Q: What surface of the target does this nanobody cover?

A: It sits along a stretch of strands and their connecting loop on an intracellular proteinase inhibitor from Halobacterium. Every structure and outcome here is a computer prediction, not a laboratory measurement.

Q: The target sequence is: MLDASVTASVVDGDLELAFTVRNTGDEPVECSFRDGQRVDAVAERDDDSERDADEVWRYGDGRLFSMALGTETIPTGGEATFDATWHDPDPGEYRVRVWLAATDADASAETRVSVA
The starting nanobody is: QVQLVESGGGLVQAGGSLRLSCAASGRTFSNFNMAWFRQAPGKEREFVAAVFGSNMRVYADSVKGRFTISRDNAKNTVFLQMNSLKPEDTAVYYCAAADEDSFTSRRYEFEYWGQGTQVTVSS

The predicted pose of the binder on its target:
């Protein structure tokens, strides 16, 4: 069983995300990946619009990933961590979602952040 | 041919910190998954932490929240920052590396190993 959390903070004008996936079960968890990408993330403006908000930032956009299939194991009671940076975001209120890009395991988290 | 050399070990009091380094040579460092293992006297070598690709870091239960693995591809170096050290962290710490392709071939063992650096935590 995987549990996940994300924190967001503004450091030197950049939005820093720390995403943690914890194996709370009693066996190791293998995660399979179609390529070198391990996580993805989106940011959307956090308003009361009933329409789908367009994403204003996507972690995976413009990044190069290995084409190799991957398998990574999170040991029993262990954890995996991932860092991501959104450089120089416009001021605003945002909802940020981060998820493990695994094909056979589910781990995601969401947080709200204010950029001044 | 990949060579790994650990440094930064030593004697430290419980509650203290150490930073281990592992310098890699011989090939492009960014193509390897890197890990730290440790072996205490009379015990089997155990997994401590790994960095897979450039962004995924995995920790054993016994060290999560206290140890941080990181890598600097420009310097071909992987680090282990060890905080809040306990006497049970006393061990020889080994740097290990595996080709990224080894993970996709259903192998979970590291191909290259350093000679180790001693960490001793006194109570």
Residues are numbered sequentially along each chain, and all swaps are in the binder. Taking the best design so far as the template, what do R57G and V58G do?

A: The modelled interaction gets much weaker, with no reliable pose. In CDR2, Arg57 pairs backbones with target Thr81 and forms a salt bridge to target Asp83, while Val58 rests on target Pro75 and Ala80. Glycines remove both side chains and probably loosen the strand.

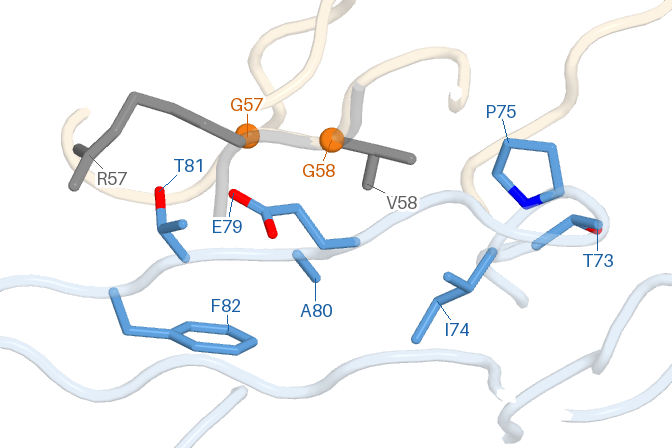
R57G and V58G near target Pro75, Ala80 and Thr81, with old side chains gray, new ones orange and target residues blue. Here and below, any dashes link polar atoms that lie close in one sampled model; the text counts only contacts that most of the models share.

Q: What about S54E with S102D?

A: This mutant is predicted to bind better and becomes the template. Neither serine has a steady contact. Glu54 only grazes target Tyr59, Arg63 and Phe65, and Asp102 in CDR3 finds no lasting partner, so the contacts leave the gain unexplained.

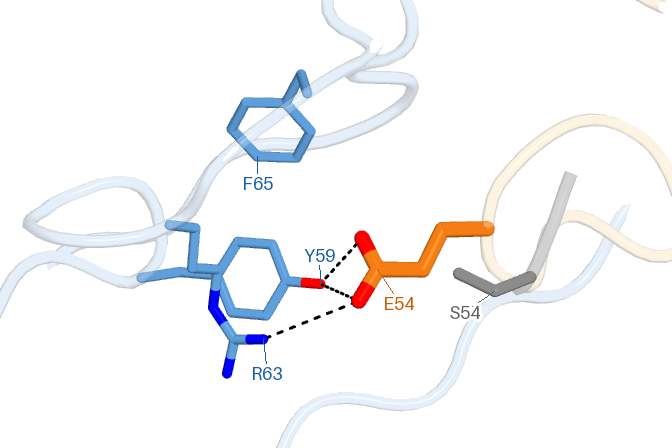
S54E near target Tyr59, Arg63 and Phe65.

Q: And N33I with G53T?

A: It is far inferior by the score, and its placement is uncertain. Asn33 in CDR1 only brushes target Glu72, and Gly53 has no steady contact. The new branched side chains may disturb the loops' shapes.

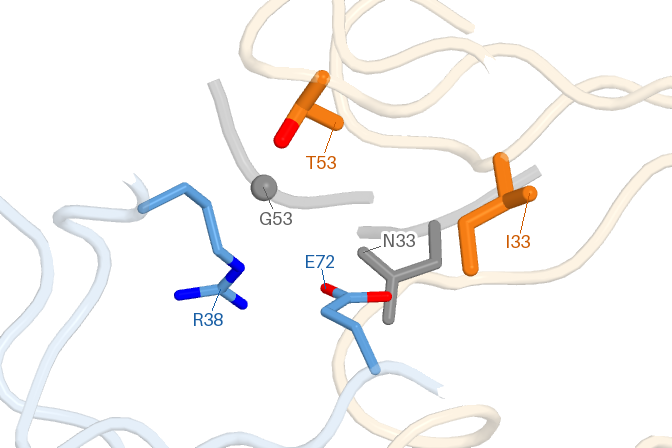
N33I and G53T near target Arg38 and Glu72.

Q: How do E54A and M56G fare?

A: They are predicted to be very harmful, leaving no dependable pose. Glu54 touches little, but Met56 lies against target Arg38, Glu72, Ala80 and Phe82. Emptying that space is the likelier cause.

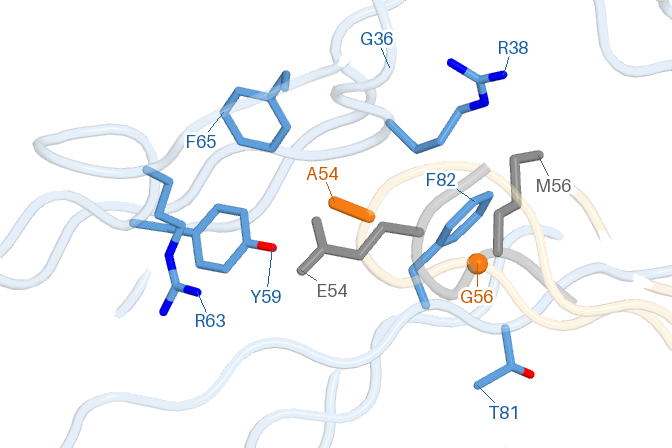
E54A and M56G near target Arg38, Phe65 and Phe82.

Q: What happens with Y59S and Y108Q?

A: The modelled interaction weakens sharply, and the pose becomes unclear. Binder Tyr59 pairs backbones with target Glu79 and leans on it, while Tyr108 in CDR3 meets target Thr73. Either lost ring could matter.

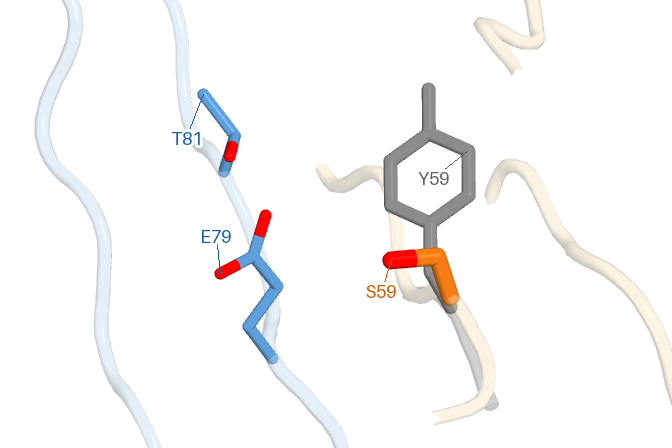
Y59S near target Glu79 and Thr81.

Q: And E54W with Y108Q?

A: This mutant is predicted to bind far worse, with no settled pose. Tryptophan may crowd the spot where Glu54 grazes the target, but the loss of Tyr108 against target Thr73 could also be responsible.

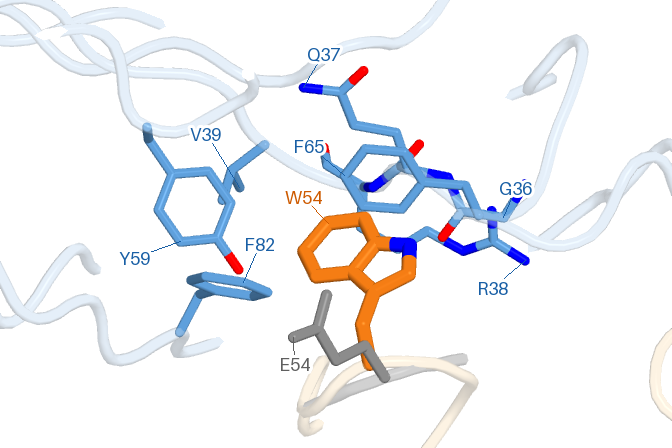
E54W near target Arg38, Tyr59 and Phe65.

Q: What do F52T and V58I do?

A: The pair is far superior by the score and joins the template. Thr52 contacts target Glu72 as Phe52 does, while Ile58 trades valine's packing for light touches around target Pro75 and Ala80. Glu54 gains target Phe65, and Tyr108 leaves target Thr73. A small polar residue may suit the acidic Glu72, though neither swap is tested alone.

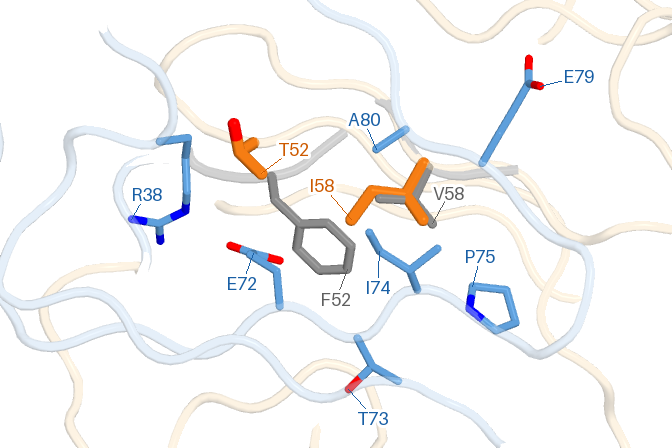
F52T and V58I near target Glu72, Pro75 and Ala80.

Q: How about N55L and R57M?

A: They are predicted to be very harmful, and no clear pose emerges. Asn55 only skims target Thr81 and Phe82, but Arg57 hydrogen-bonds to Thr81 and pairs with target Asp83. Methionine cannot supply that salt bridge, a plausible cause.

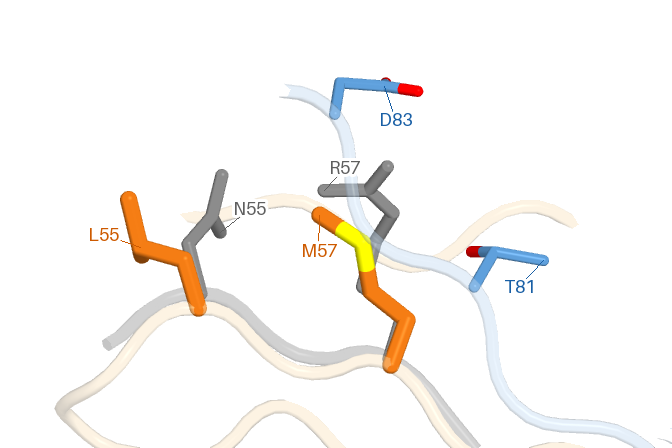
N55L and R57M near target Thr81 and Asp83.

Q: And Y59E with R107E?

A: The modelled interaction gets far weaker, without a trustworthy pose. Binder Tyr59 pairs backbones with target Glu79, and Arg107 rests on target Thr73. Glu59 would put like charges side by side, which may unsettle the pairing.

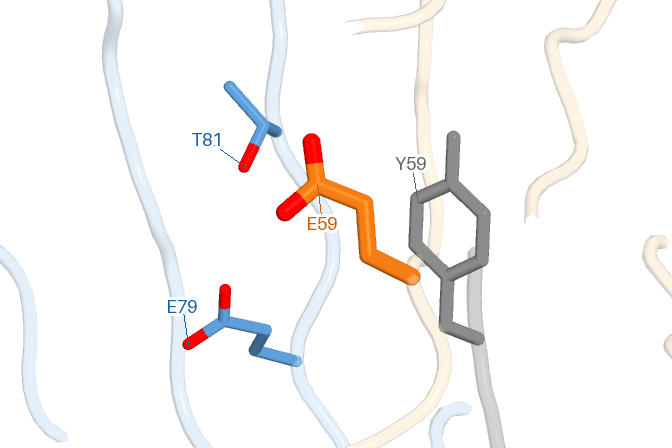
Y59E near target Glu79 and Thr81.

Q: What about Y59F with R106L?

A: These are predicted to be harmless but no real help, so the template stays. Phe59 keeps the backbone bond to target Glu79 and lies against it, suggesting the hydroxyl is dispensable. Neither residue at 106 has a steady contact, and binder Glu100 comes near the like-charged target Glu72.

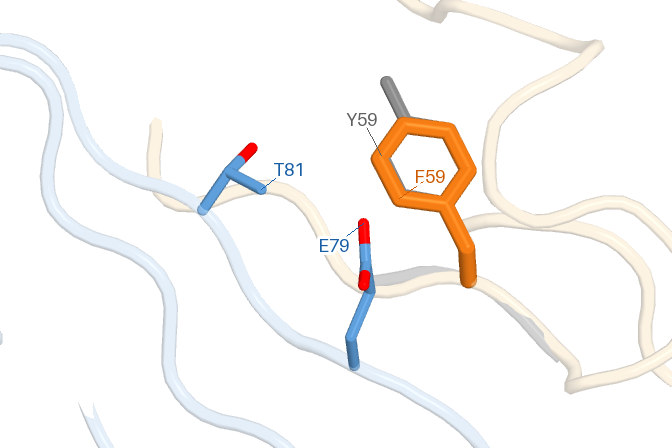
Y59F near target Glu79 and Thr81.

Q: How do T52N and E54G fare?

A: The mutant is far inferior by the score and cannot be placed reliably. In this template, Thr52 meets target Glu72, while Glu54 nestles among target Gln37, Arg38, Phe65 and Phe82 and makes several hydrogen bonds. Glycine gives that up and adds flexibility, but asparagine may also fit poorly.

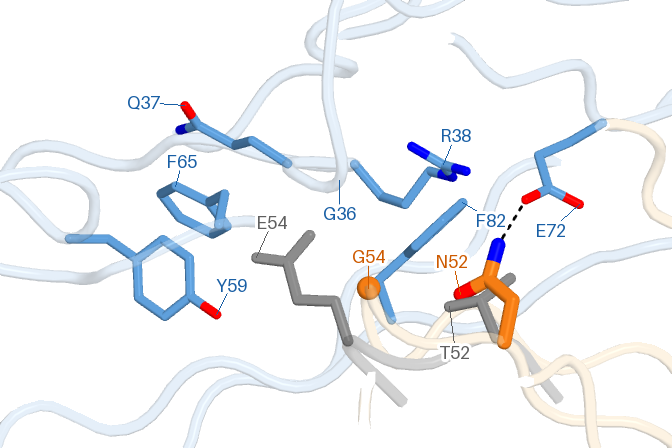
T52N and E54G near target Arg38, Phe65 and Glu72.

Q: And E54S with R107E?

A: Predicted binding is about unchanged, and the template stays. Ser54 makes fewer contacts but hydrogen-bonds to target Arg38, and Glu107 lets go of target Thr73. Perhaps in compensation, Thr52 bonds to target Glu72, Met56 reaches target Phe82 and Ile58 settles on target Pro75.

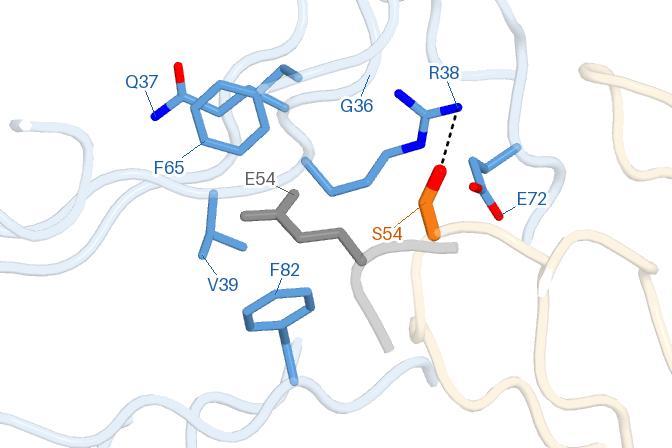
E54S near target Gln37, Arg38 and Phe65.

Q: What do E54R and F103R do?

A: Together they are predicted to bind much worse. Arg54 lies against target Gly36 and Arg38, losing glutamate's hydrogen bonds and bringing positive charges together. Arg103 loses phenylalanine's contact with target Leu69. Both changes could contribute.

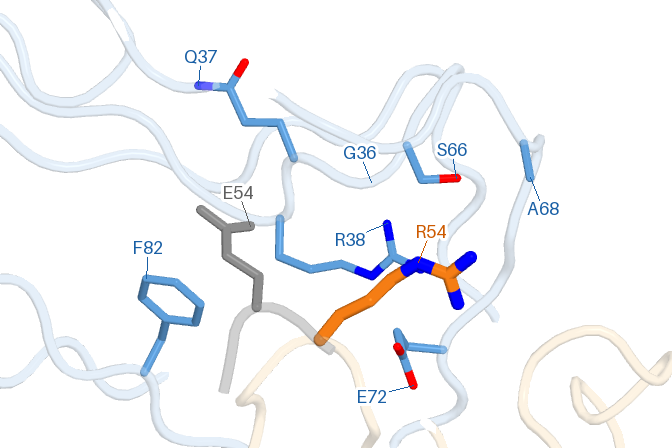
E54R near target Gly36 and Arg38.

Q: What about M56T with R107E?

A: The modelled interaction gets stronger, making this the template. Met56 only rests against its neighbours, whereas Thr56 hydrogen-bonds to target Glu72 and touches target Phe82. The pose shifts: Thr52 also bonds to Glu72 and Ile58 meets target Pro75, while Glu54 leaves target Phe65 and Arg57 loses a bond to target Thr81. Glu107 has no steady partner, so Thr56 seems the likelier contributor.

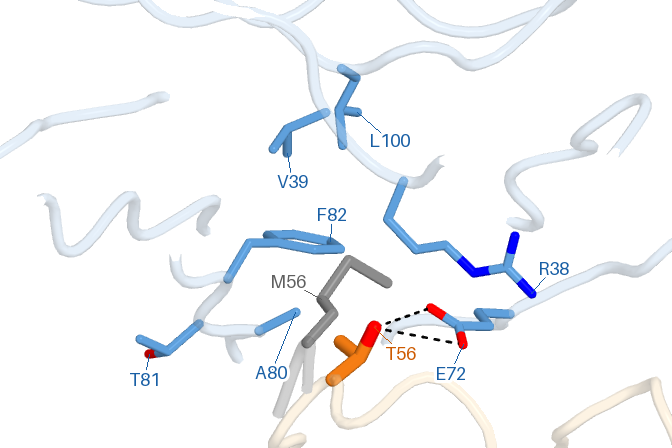
M56T near target Arg38, Glu72 and Phe82.

Q: And I58L with F103V?

A: This mutant is far inferior by the score. Leu58 still covers target Pro75 and Ala80. Val103 keeps the backbone pairing that Phe103 now makes with target Thr71 and Thr73, though one further bond to Thr73 goes. Thr52 also loses target Glu72, so altered shapes may disturb the nearby fit.

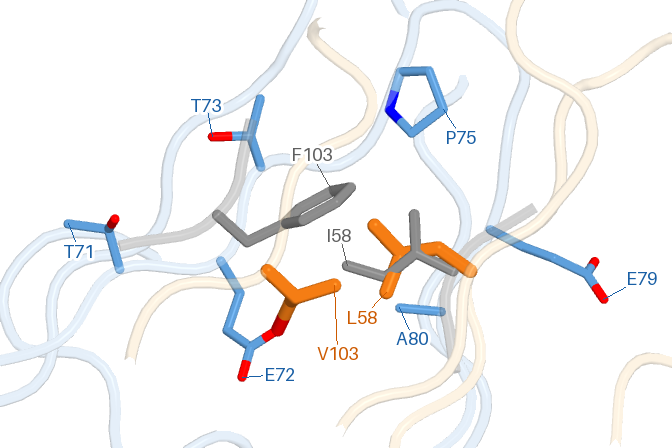
I58L and F103V near target Thr71, Thr73, Pro75 and Ala80.

Q: How do T56S and Y59E fare?

A: They are predicted to be very harmful, with no convincing pose. Serine retains a hydroxyl for target Glu72 but lacks a methyl that may help against target Phe82. Glu59 again replaces a ring with an acid beside target Glu79.

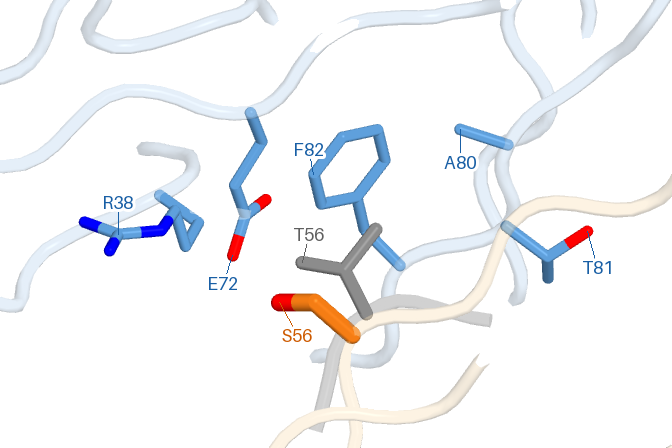
T56S near target Glu72 and Phe82.

Q: What happens with T56P and R57K?

A: The modelled interaction becomes much weaker. Lys57 preserves the backbone pairing with target Thr81 and the salt bridge to target Asp83. Pro56 fills the site but cannot hydrogen-bond to target Glu72, which may be the main cost. Glu54 also loses target Gly36 and Arg38, and Asp102 loses its bond to the backbone of target Thr71.

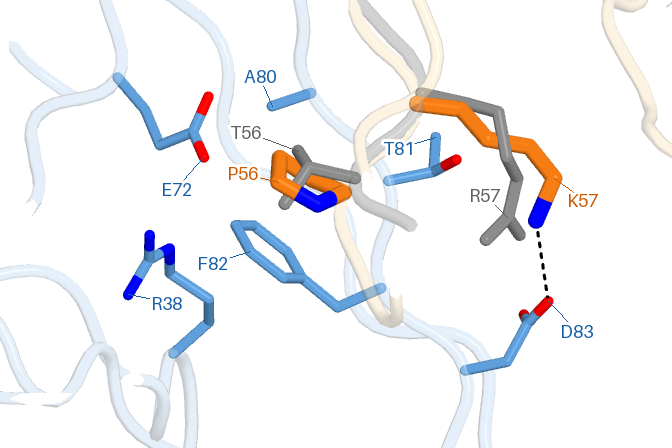
T56P and R57K near target Glu72, Thr81 and Asp83.

Q: And T56I with R106S?

A: This mutant is predicted to bind worse. Ile56 lies against target Arg38, Glu72 and Phe82, but the hydrogen bonds from both 56 and 52 to Glu72 vanish. Ser106 gives up just a faint touch on target Pro28, so the missing hydroxyl at 56 is the likelier reason.

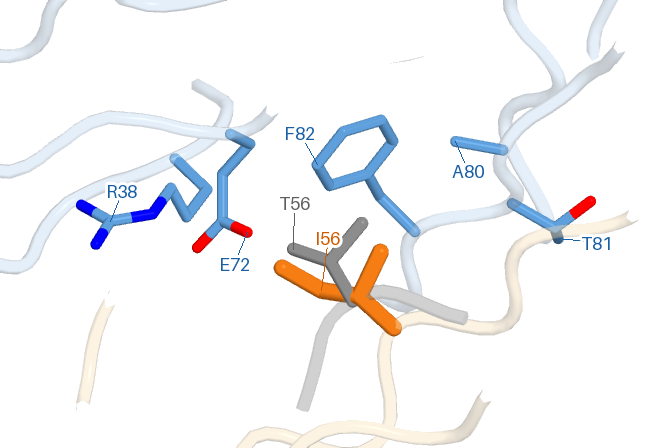
T56I near target Arg38, Glu72 and Phe82.

Q: Which design is best overall?

A: The template carrying F52T, S54E, M56T, V58I, S102D and R107E is far superior to the start by the score, and its interface is confidently modelled. Its sequence is: QVQLVESGGGLVQAGGSLRLSCAASGRTFSNFNMAWFRQAPGKEREFVAAVTGENTRIYADSVKGRFTISRDNAKNTVFLQMNSLKPEDTAVYYCAAADEDDFTSREYEFEYWGQGTQVTVSS

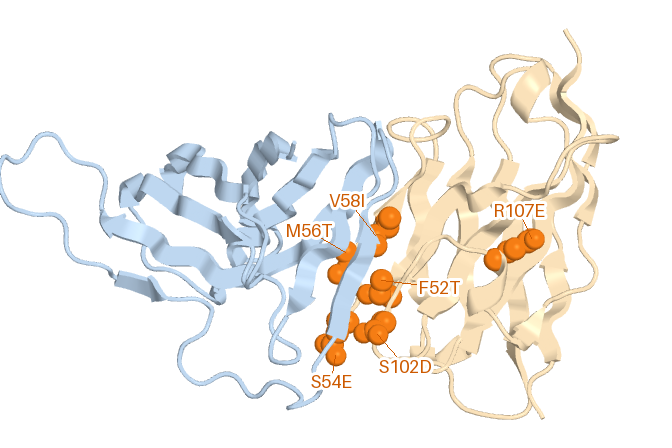
The final complex, with the target pale blue, the binder pale orange and side chains that differ from the start as orange spheres.

Q: What does this target want from a binder?

A: The predictions favor backbone pairing with two target strands: binder 57 and 59 with Thr81 and Glu79, and binder 103 with Thr71 and Thr73. They favor threonines at 52 and 56 to bond with target Glu72, arginine at 57 for target Asp83, isoleucine at 58 over target Pro75 and Ala80, and aromatic rings at 59 and 103. Glutamate or serine at 54 suits target Arg38, and Asp102 bonds to target Thr71. Framework Phe47, Asp61 and Lys64 support the contact from target Pro75 to Glu79.

Since the swaps come in pairs, individual preferences are inferences. The predictions argue against new glycines in CDR2, bulky or positive residues at 54, an acid at 59, and losing either the hydroxyl at 56 or the positive charge at 57.